Designing a minibinder for a Paenibacillus DinB-like domain-containing protein

The starting design is a 94-residue minibinder with this sequence: SEEEFRAFVAEALELAIEALPNLERVERLGETGEASPEEVAAARREFLKHRRRYRYHSTSSPRALRYILADDSNGDGSGSDFSDTAEQAARRAR

Its target is a DinB-like domain-containing protein from Paenibacillus, or possibly one domain of it: MESILKLDELIADMTEIVTATSEMEFNLKLSPDKWSKKEILGHLCDSAVHNHVRFVKILLSEYPIAIQGYAQNDWVQVHDYQNQYDPSEVLSLWQHLNRMILRVMRAAETSDFQKKCVLPDKTEVTLEWLFNDYVDHLIHHLEQIEA

Here is the predicted structure of the unmutated complex.
């Protein structure tokens, strides 16, 4: 599974990028309406939590499950990653959550990746599709943090 | 579109190829002390940025375009992993 290899590589790359970014730059908010790099990484922690639950539920289910969205801005605000977390804490949390996802996906059987779920727009997709989408979303935000 | 996605991936490769001679030049200057460690690090970061973009996307499907073209730098959740609006989330919480 290529996305397993990508996720493993992304953990190393994000670690390198974040540790090379000054704390001042990582905490910088250009406006109240825009996430700092720290808040973007916090959002990726929220994404990991939600998707970990989705992946495990699909693996445990005999039938397609419905995927629900979540209020991303509200989640970042509730956690208050900007004021309640040091950059190293957010990075450590993010690393552990994604290592947990890797363990789940590495242990899954090839046939498990064909199990189905239903997206909020009612489209039916496979676990493979959902995991690829998780990785693509992660890459998108890594590129924002690196910019 | 698939054409747009393939053009995006090809551009990342071309940018990485274009950045490599500059990185090699700056690294040689760093060995002689003619380039600072900061200058070497910047050239390396530029090359790695383009190479990562190529490497990540060269095996992706065009569906990844939903994130590549998204602008969610304003924190509104566009291009995210299935966001709700605040209104929709409030309805669910009731």
């Amino acid at each position: 599974m290529e996305s397993i290899l990508k996720l493993d590589e992304l953990i190393a790359d994000m670690t390198e990028i974040v540790t090379a970014t000054s704390e001042m730059e990582f905490n910088l908010k250009l406006s109240p309406d825009k996430w700092s790099k720290k808040e973007i990484l916090g959002h990726l922690c929220d994404s990991a939590v939600h998707n970990h639950v989705r992946f495990v539920k699909i693996l445990l289910s005999e039938y397609p499950i419905a995927i629900q969205g979540y209020a991303q801005n509200d989640w970042v605000q509730v956690h208050d990653y900007q004021n309640q977390y040091d950059p190293s804490e957010v990075l450590s949390l993010w690393q552990h959550l994604n290592r947990m996802i890797l363990r789940v996906m590495r242990a899954a059987e090839t046939s498990d990746f064909q199990k189905k779920c239903v997206l909020p727009d009612k489209t039916e997709v496979t676990l493979e599709w959902l995991f690829n989408d998780y990785v693509d979303h992660l890459i998108h935000h890594l590129e924002q943090i690196e910019a | 579109s698939e054409e747009e996605f393939r053009a995006f991936v090809a551009e990342a490769l071309e940018l990485a190829i274009e950045a490599l001679p500059n990185l090699e030049r700056v690294e040689r200057l760093g060995e002689t002390g003619e380039a600072s460690p900061e200058e070497v690090a910047a050239a390396r970061r530029e090359f790695l940025k383009h190479r990562r973009r190529y490497r990540y996307h060269s095996t992706s499907s065009p569906r990844a375009l939903r994130y590549i073209l998204a602008d969610d730098s304003n924190g509104d959740g566009s291009g995210s992993d299935f966001s709700d609006t605040a209104e929709q989330a409030a309805r669910r919480a009731r």

Below, target residues are labelled as such, and all others belong to the binder. Binder helix 2 presents R52, R53 and R55 to acidic target side chains, while Y56 lies against target L10 and I139. Helix 3 sets Y67 against target D133, D136, H137 and H140. In the following loop, D81 and F82 hydrogen-bond to target Y70.

All structures and binding outcomes here are computed predictions, with no measurements behind them. Each variant is built from and compared with the best design so far, and its replacements carry forward only where stated.

1. What is the binding consequence of T59S with S73D? Prediction: essentially unaltered binding. In helix 2, serine keeps threonine's hydrogen bond to target E2, but loses the packing there and the bond to target K6. Loop residue 73 only grazes target K34, before and after. New contacts elsewhere, including R63 against target N132, may offset the losses.

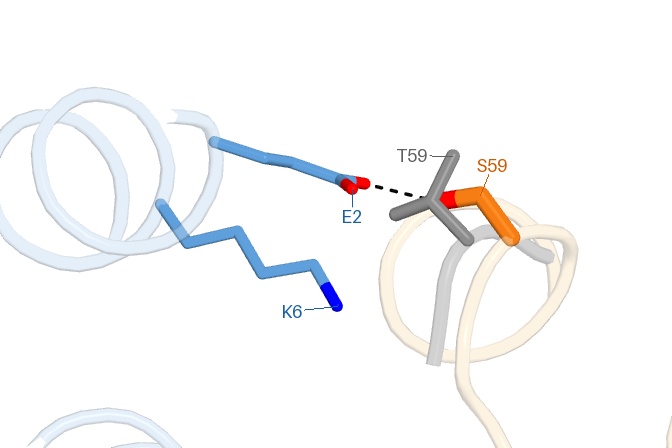
T59S beside target E2 and K6, with the old side chain gray, the new one orange and target residues blue. The close-ups each come from a single predicted structure, whose polar contacts are dashed; a bond that most other predictions lack is treated as absent in the text.

2. If the best design so far acquires L15Q and Q88E, which way does binding move? Prediction: upward, most likely. Neither position, in helices 1 and 4 respectively, touches the target steadily before or after. Elsewhere, R63 gains contact with target N132, while hydrogen bonds to target K6 and Q144 are lost, so the contacts do not explain the gain. Both replacements carry forward.

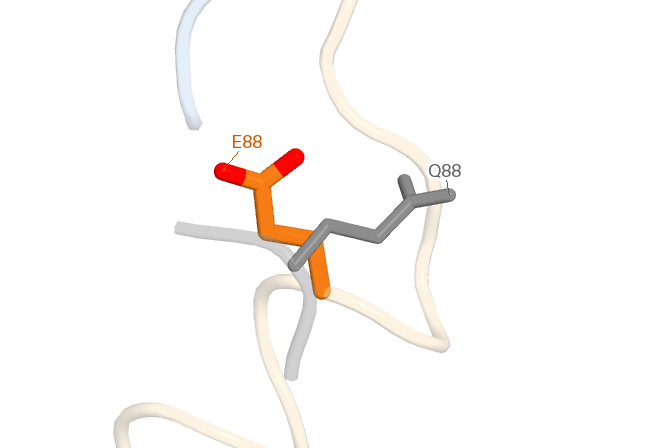
Q88E, with no target residue near enough to draw.

3. Do R63Y and A70T strengthen or weaken the complex? Prediction: they weaken it. In helix 3, R63 touches target N132 and forms a salt bridge with target D136, whereas tyrosine rests against target W129. Loop residue 70 still only skims target H140. The aromatic contact may be a poor exchange for charge pairing, although A70T could also contribute.

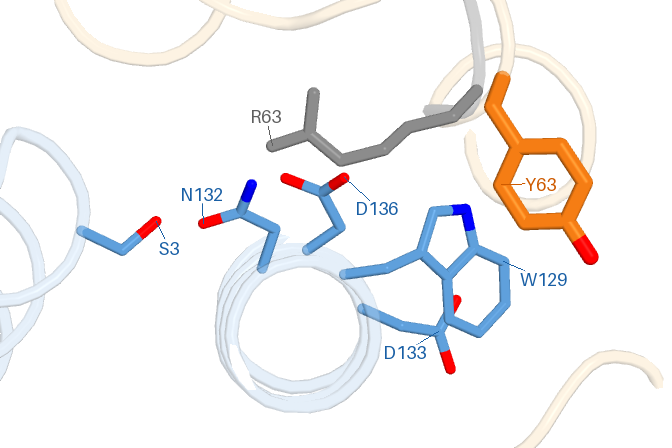
R63Y with target W129, N132, D133 and D136.

4. Will R53G and Y67I let the binder engage the target more strongly? Prediction: no, far less strongly. No reliable bound arrangement emerges, so the new contacts are unknown. Isoleucine lacks the ring and hydroxyl with which Y67 covers target H137 and H140 and bonds to target D133. R53 has little contact with target E143 here, but glycine could destabilize helix 2.

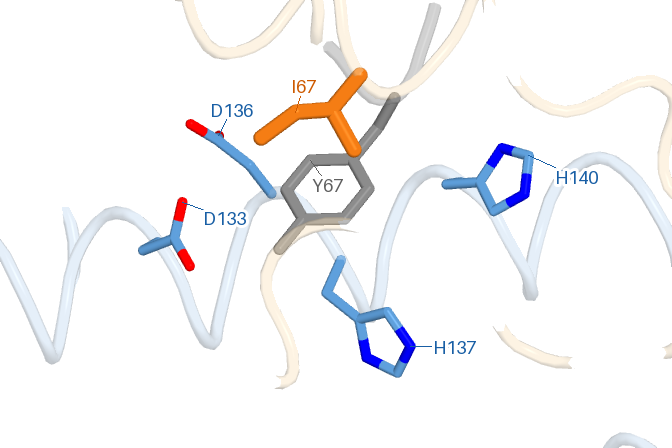
Y67I with target D133, D136, H137 and H140.

5. How do R28A and H57W look for binding? Prediction: very promising, with a large improvement. In helix 2, tryptophan keeps histidine's hydrogen bond to target E143 and adds packing against target D136, I139 and E143. Neighbouring Y56 also gains packing against target K6 and E9. Position 28, in helix 1, makes no steady contact, so the larger ring is the likelier cause, though it is not tested alone. Both replacements carry forward.

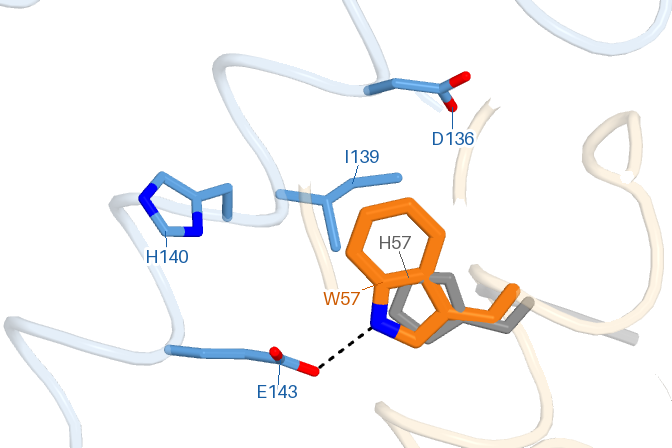
H57W with target D136, I139, H140 and E143.

6. Does the variant with W57Y and R63S hold onto the target as well as before? Prediction: no, it holds on less well. Tyrosine still meets target I139 but loses tryptophan's contacts with target D136 and E143, hydrogen bond included. Serine scarcely reaches target W129, where R63 rests. Either smaller side chain could account for the decline.

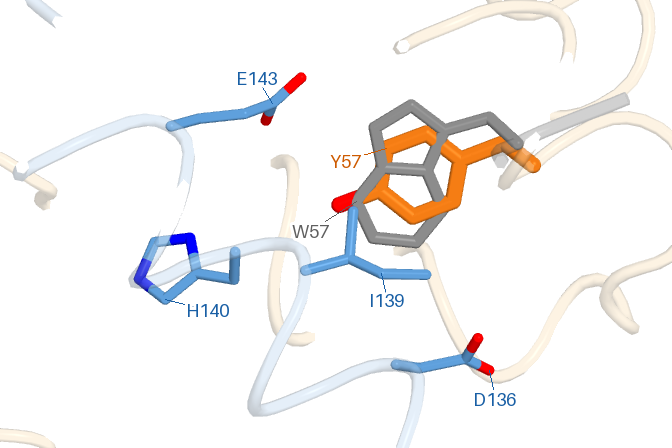
W57Y with target D136, I139, H140 and E143.

7. What do K49E and A70D mean for binding? Prediction: greatly reduced binding. The variant cannot be placed on the target with confidence. Beforehand, K49 in helix 2 lies against target E146, and A70 brushes target H140. Adding carboxylates near this acidic surface plausibly causes repulsion.

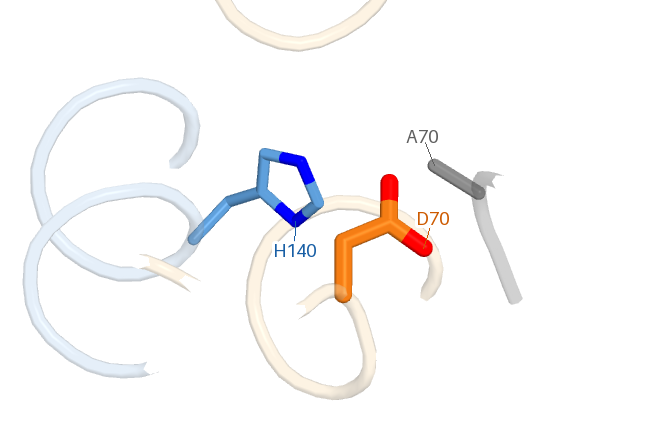
A70D near target H140, with the variant laid onto the earlier design's pose.

8. Where would binding move with F5Q and T59S? Prediction: downward, most likely. Serine preserves the contacts with target E2 and K6 and adds a hydrogen bond to the former, though S80 loses its backbone bond to target Q72. Position 5, in helix 1, has no steady target contact. Since T59S is tolerated in variant 1, losing phenylalanine may be the problem, perhaps through the binder's own fold.

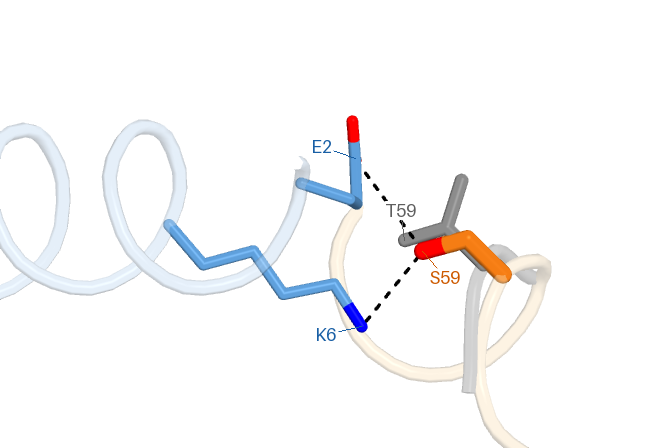
T59S with target E2 and K6.

9. Do R63K and S83V strengthen or weaken the complex? Prediction: they do neither. Lysine keeps only a glancing contact with target W129, and valine gives up the loop serine's contact with target Q72. S80 still bonds to target Q72, now through its side chain. The lost contacts appear dispensable in this setting.

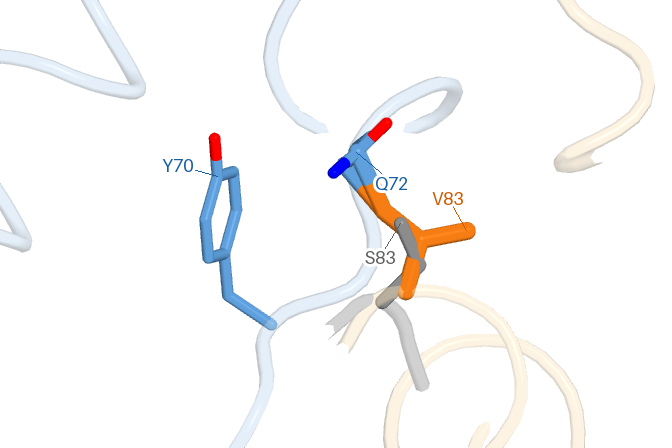
S83V with target Y70 and Q72.

10. Will Y56L and S60T make the binder engage more strongly? Prediction: no, much less strongly. Leucine retains the backbone bond to target K6 and packing against target L10 and I139. It loses tyrosine's packing against target K6 and E9 and its hydrogen bonds to target D13 and the target L10 backbone. In the adjoining loop, threonine loses serine's bonds to target K6 and D136. Hydrophobic contact alone seems insufficient here.

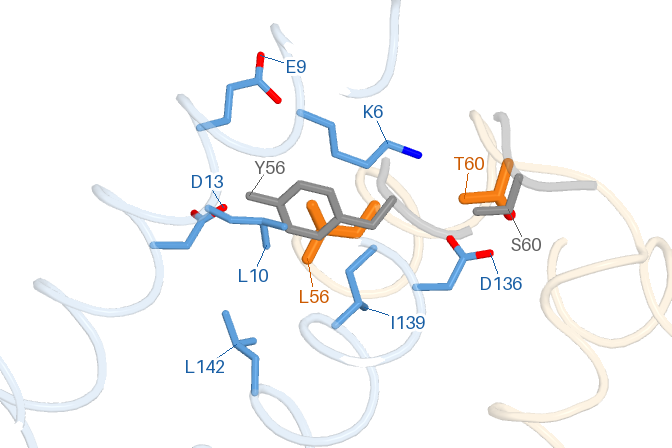
Y56L and S60T with target K6, E9, L10, D13, D136 and I139.

11. How do S60F and Y67H look for binding? Prediction: very poor; binding deteriorates sharply. No dependable complex is modelled. Phenylalanine is bulky and lacks the hydroxyl that S60 offers target K6 and D136. Histidine may be too short to reproduce Y67's bond to target D133.

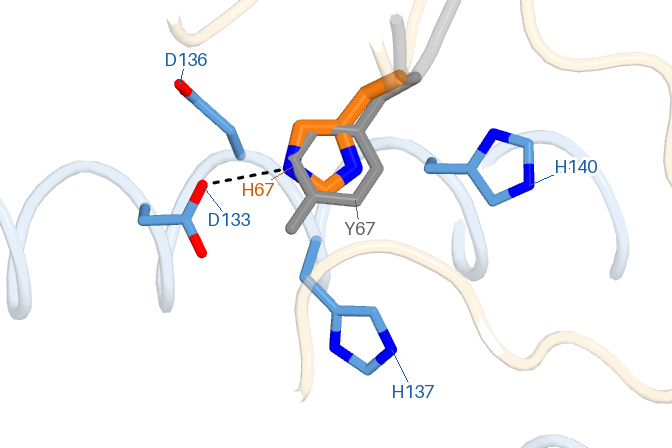
Y67H with target D133, D136, H137 and H140.

12. With E11L and W57Y, does the binder hold on as well as before? Prediction: no, far less well. Tyrosine again keeps only target I139, and R52 loses its contacts with target E16 and I17. Position 11, in helix 1, makes no steady contact either way. The recurring decline points toward W57Y, while its greater size here may reflect the accompanying replacement.

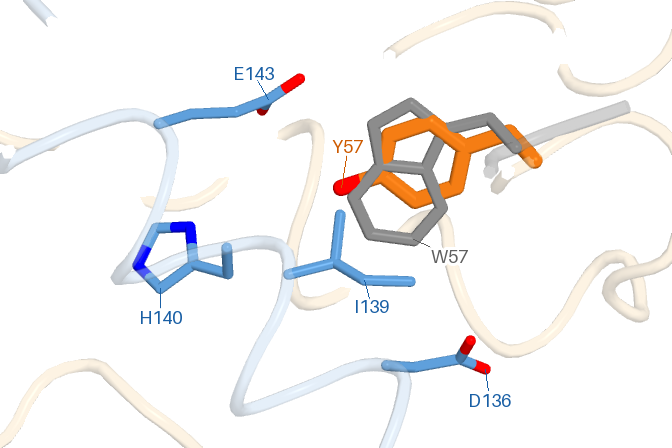
W57Y beside target D136, I139, H140 and E143.

13. What is the binding consequence of W57H with D84E? Prediction: greatly reduced binding. Histidine keeps the hydrogen bond to target E143 but none of tryptophan's packing. In the loop, glutamate preserves D84's backbone bond and packing with target Y70 but loses target G69. Together with variant 5, this suggests that position 57 needs ring surface as well as a hydrogen bond.

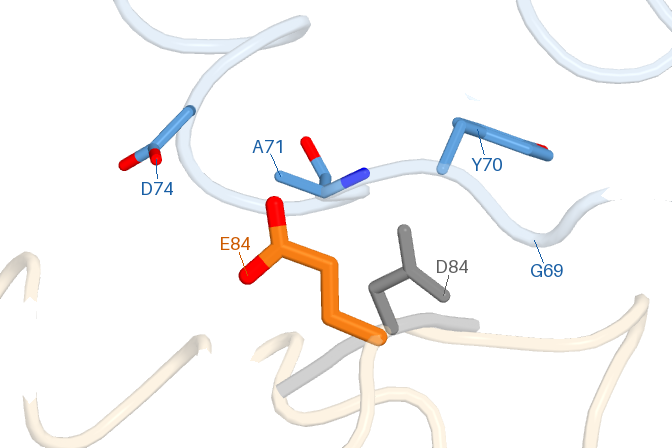
D84E with target G69, Y70, A71 and D74.

14. If the best design so far acquires R53E and S83D, which way does binding move? Prediction: steeply downward, most likely. R53's salt bridge with target E143 becomes a close approach of like charges. Aspartate at 83 keeps contact with target Q72 and adds a bond to its backbone, so repulsion at 53 is the likelier explanation.

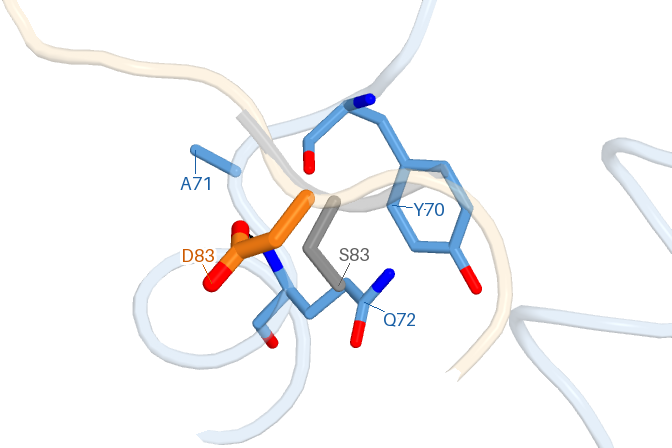
S83D with target Y70, A71 and Q72.

15. Do A64K and R92H strengthen or weaken the complex? Prediction: they weaken it greatly. In helix 3, alanine only brushes target D136, whereas lysine forms salt bridges with target D133 and D136. However, histidine in helix 4 loses R92's contact with target Q68, and Y56 loses packing against target K6 and E9. The new charge pairs apparently fail to compensate, perhaps because the longer side chain shifts the fit.

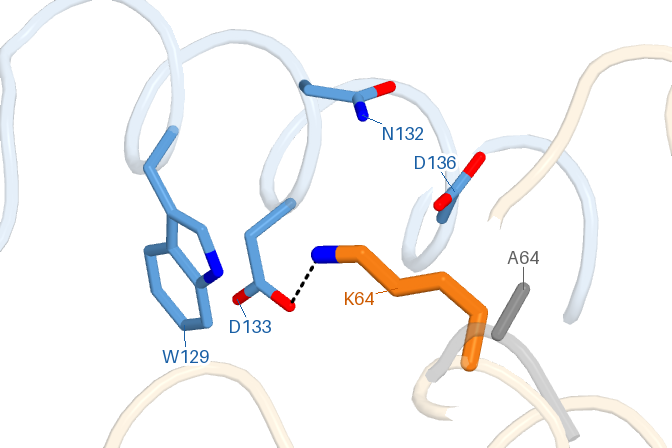
A64K with target W129, N132, D133 and D136.

16. Will Y67R and D84R let the binder engage more strongly? Prediction: no, far less strongly. Arginine at 67 pairs with target D133 but forfeits tyrosine's broad packing and the backbone bond to target H140. Arginine at 84 loses target G69 and Y70 and merely grazes target A71. A salt bridge seems a poor substitute for these close-fitting contacts.

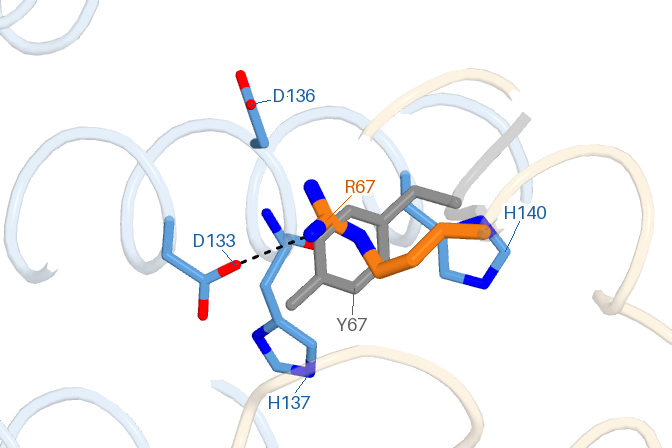
Y67R with target D133, D136, H137 and H140.

The best design overall is variant 5, which carries L15Q, R28A, H57W and Q88E and is predicted to bind far better than the start. Its sequence is: SEEEFRAFVAEALEQAIEALPNLERVEALGETGEASPEEVAAARREFLKHRRRYRYWSTSSPRALRYILADDSNGDGSGSDFSDTAEEAARRAR

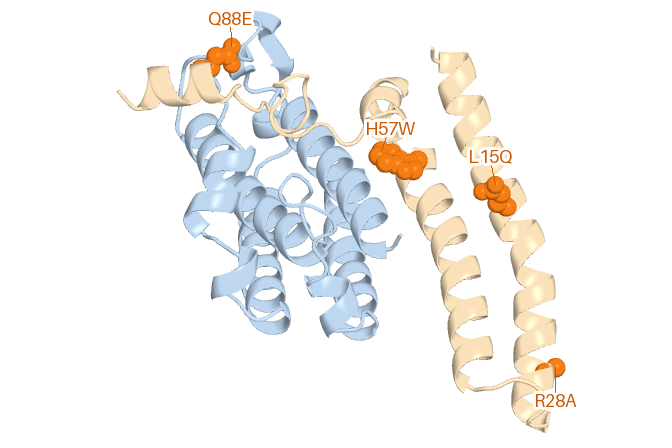
The final complex, with the target pale blue, the binder pale orange and side chains that differ from the start as orange spheres.

For this target, the predictions favor aromatic side chains that both pack and hydrogen-bond: tyrosine at 56 against target L10 and D13, tryptophan at 57 against target I139 and E143, and tyrosine at 67 against target D133, H137 and H140. Around them, they favor positive charge at 49 and 53 and small residues at 60 and 64. The modelled interface also uses D81, F82 and D84 around target Y70, although 81 and 82 are never varied. Positions 73 and 83 appear more tolerant.

Because replacements come in pairs, these preferences are inferences. The predictions argue against shrinking the aromatic anchors, placing acidic side chains opposite target E143 and E146, and gaining salt bridges at the expense of existing packing.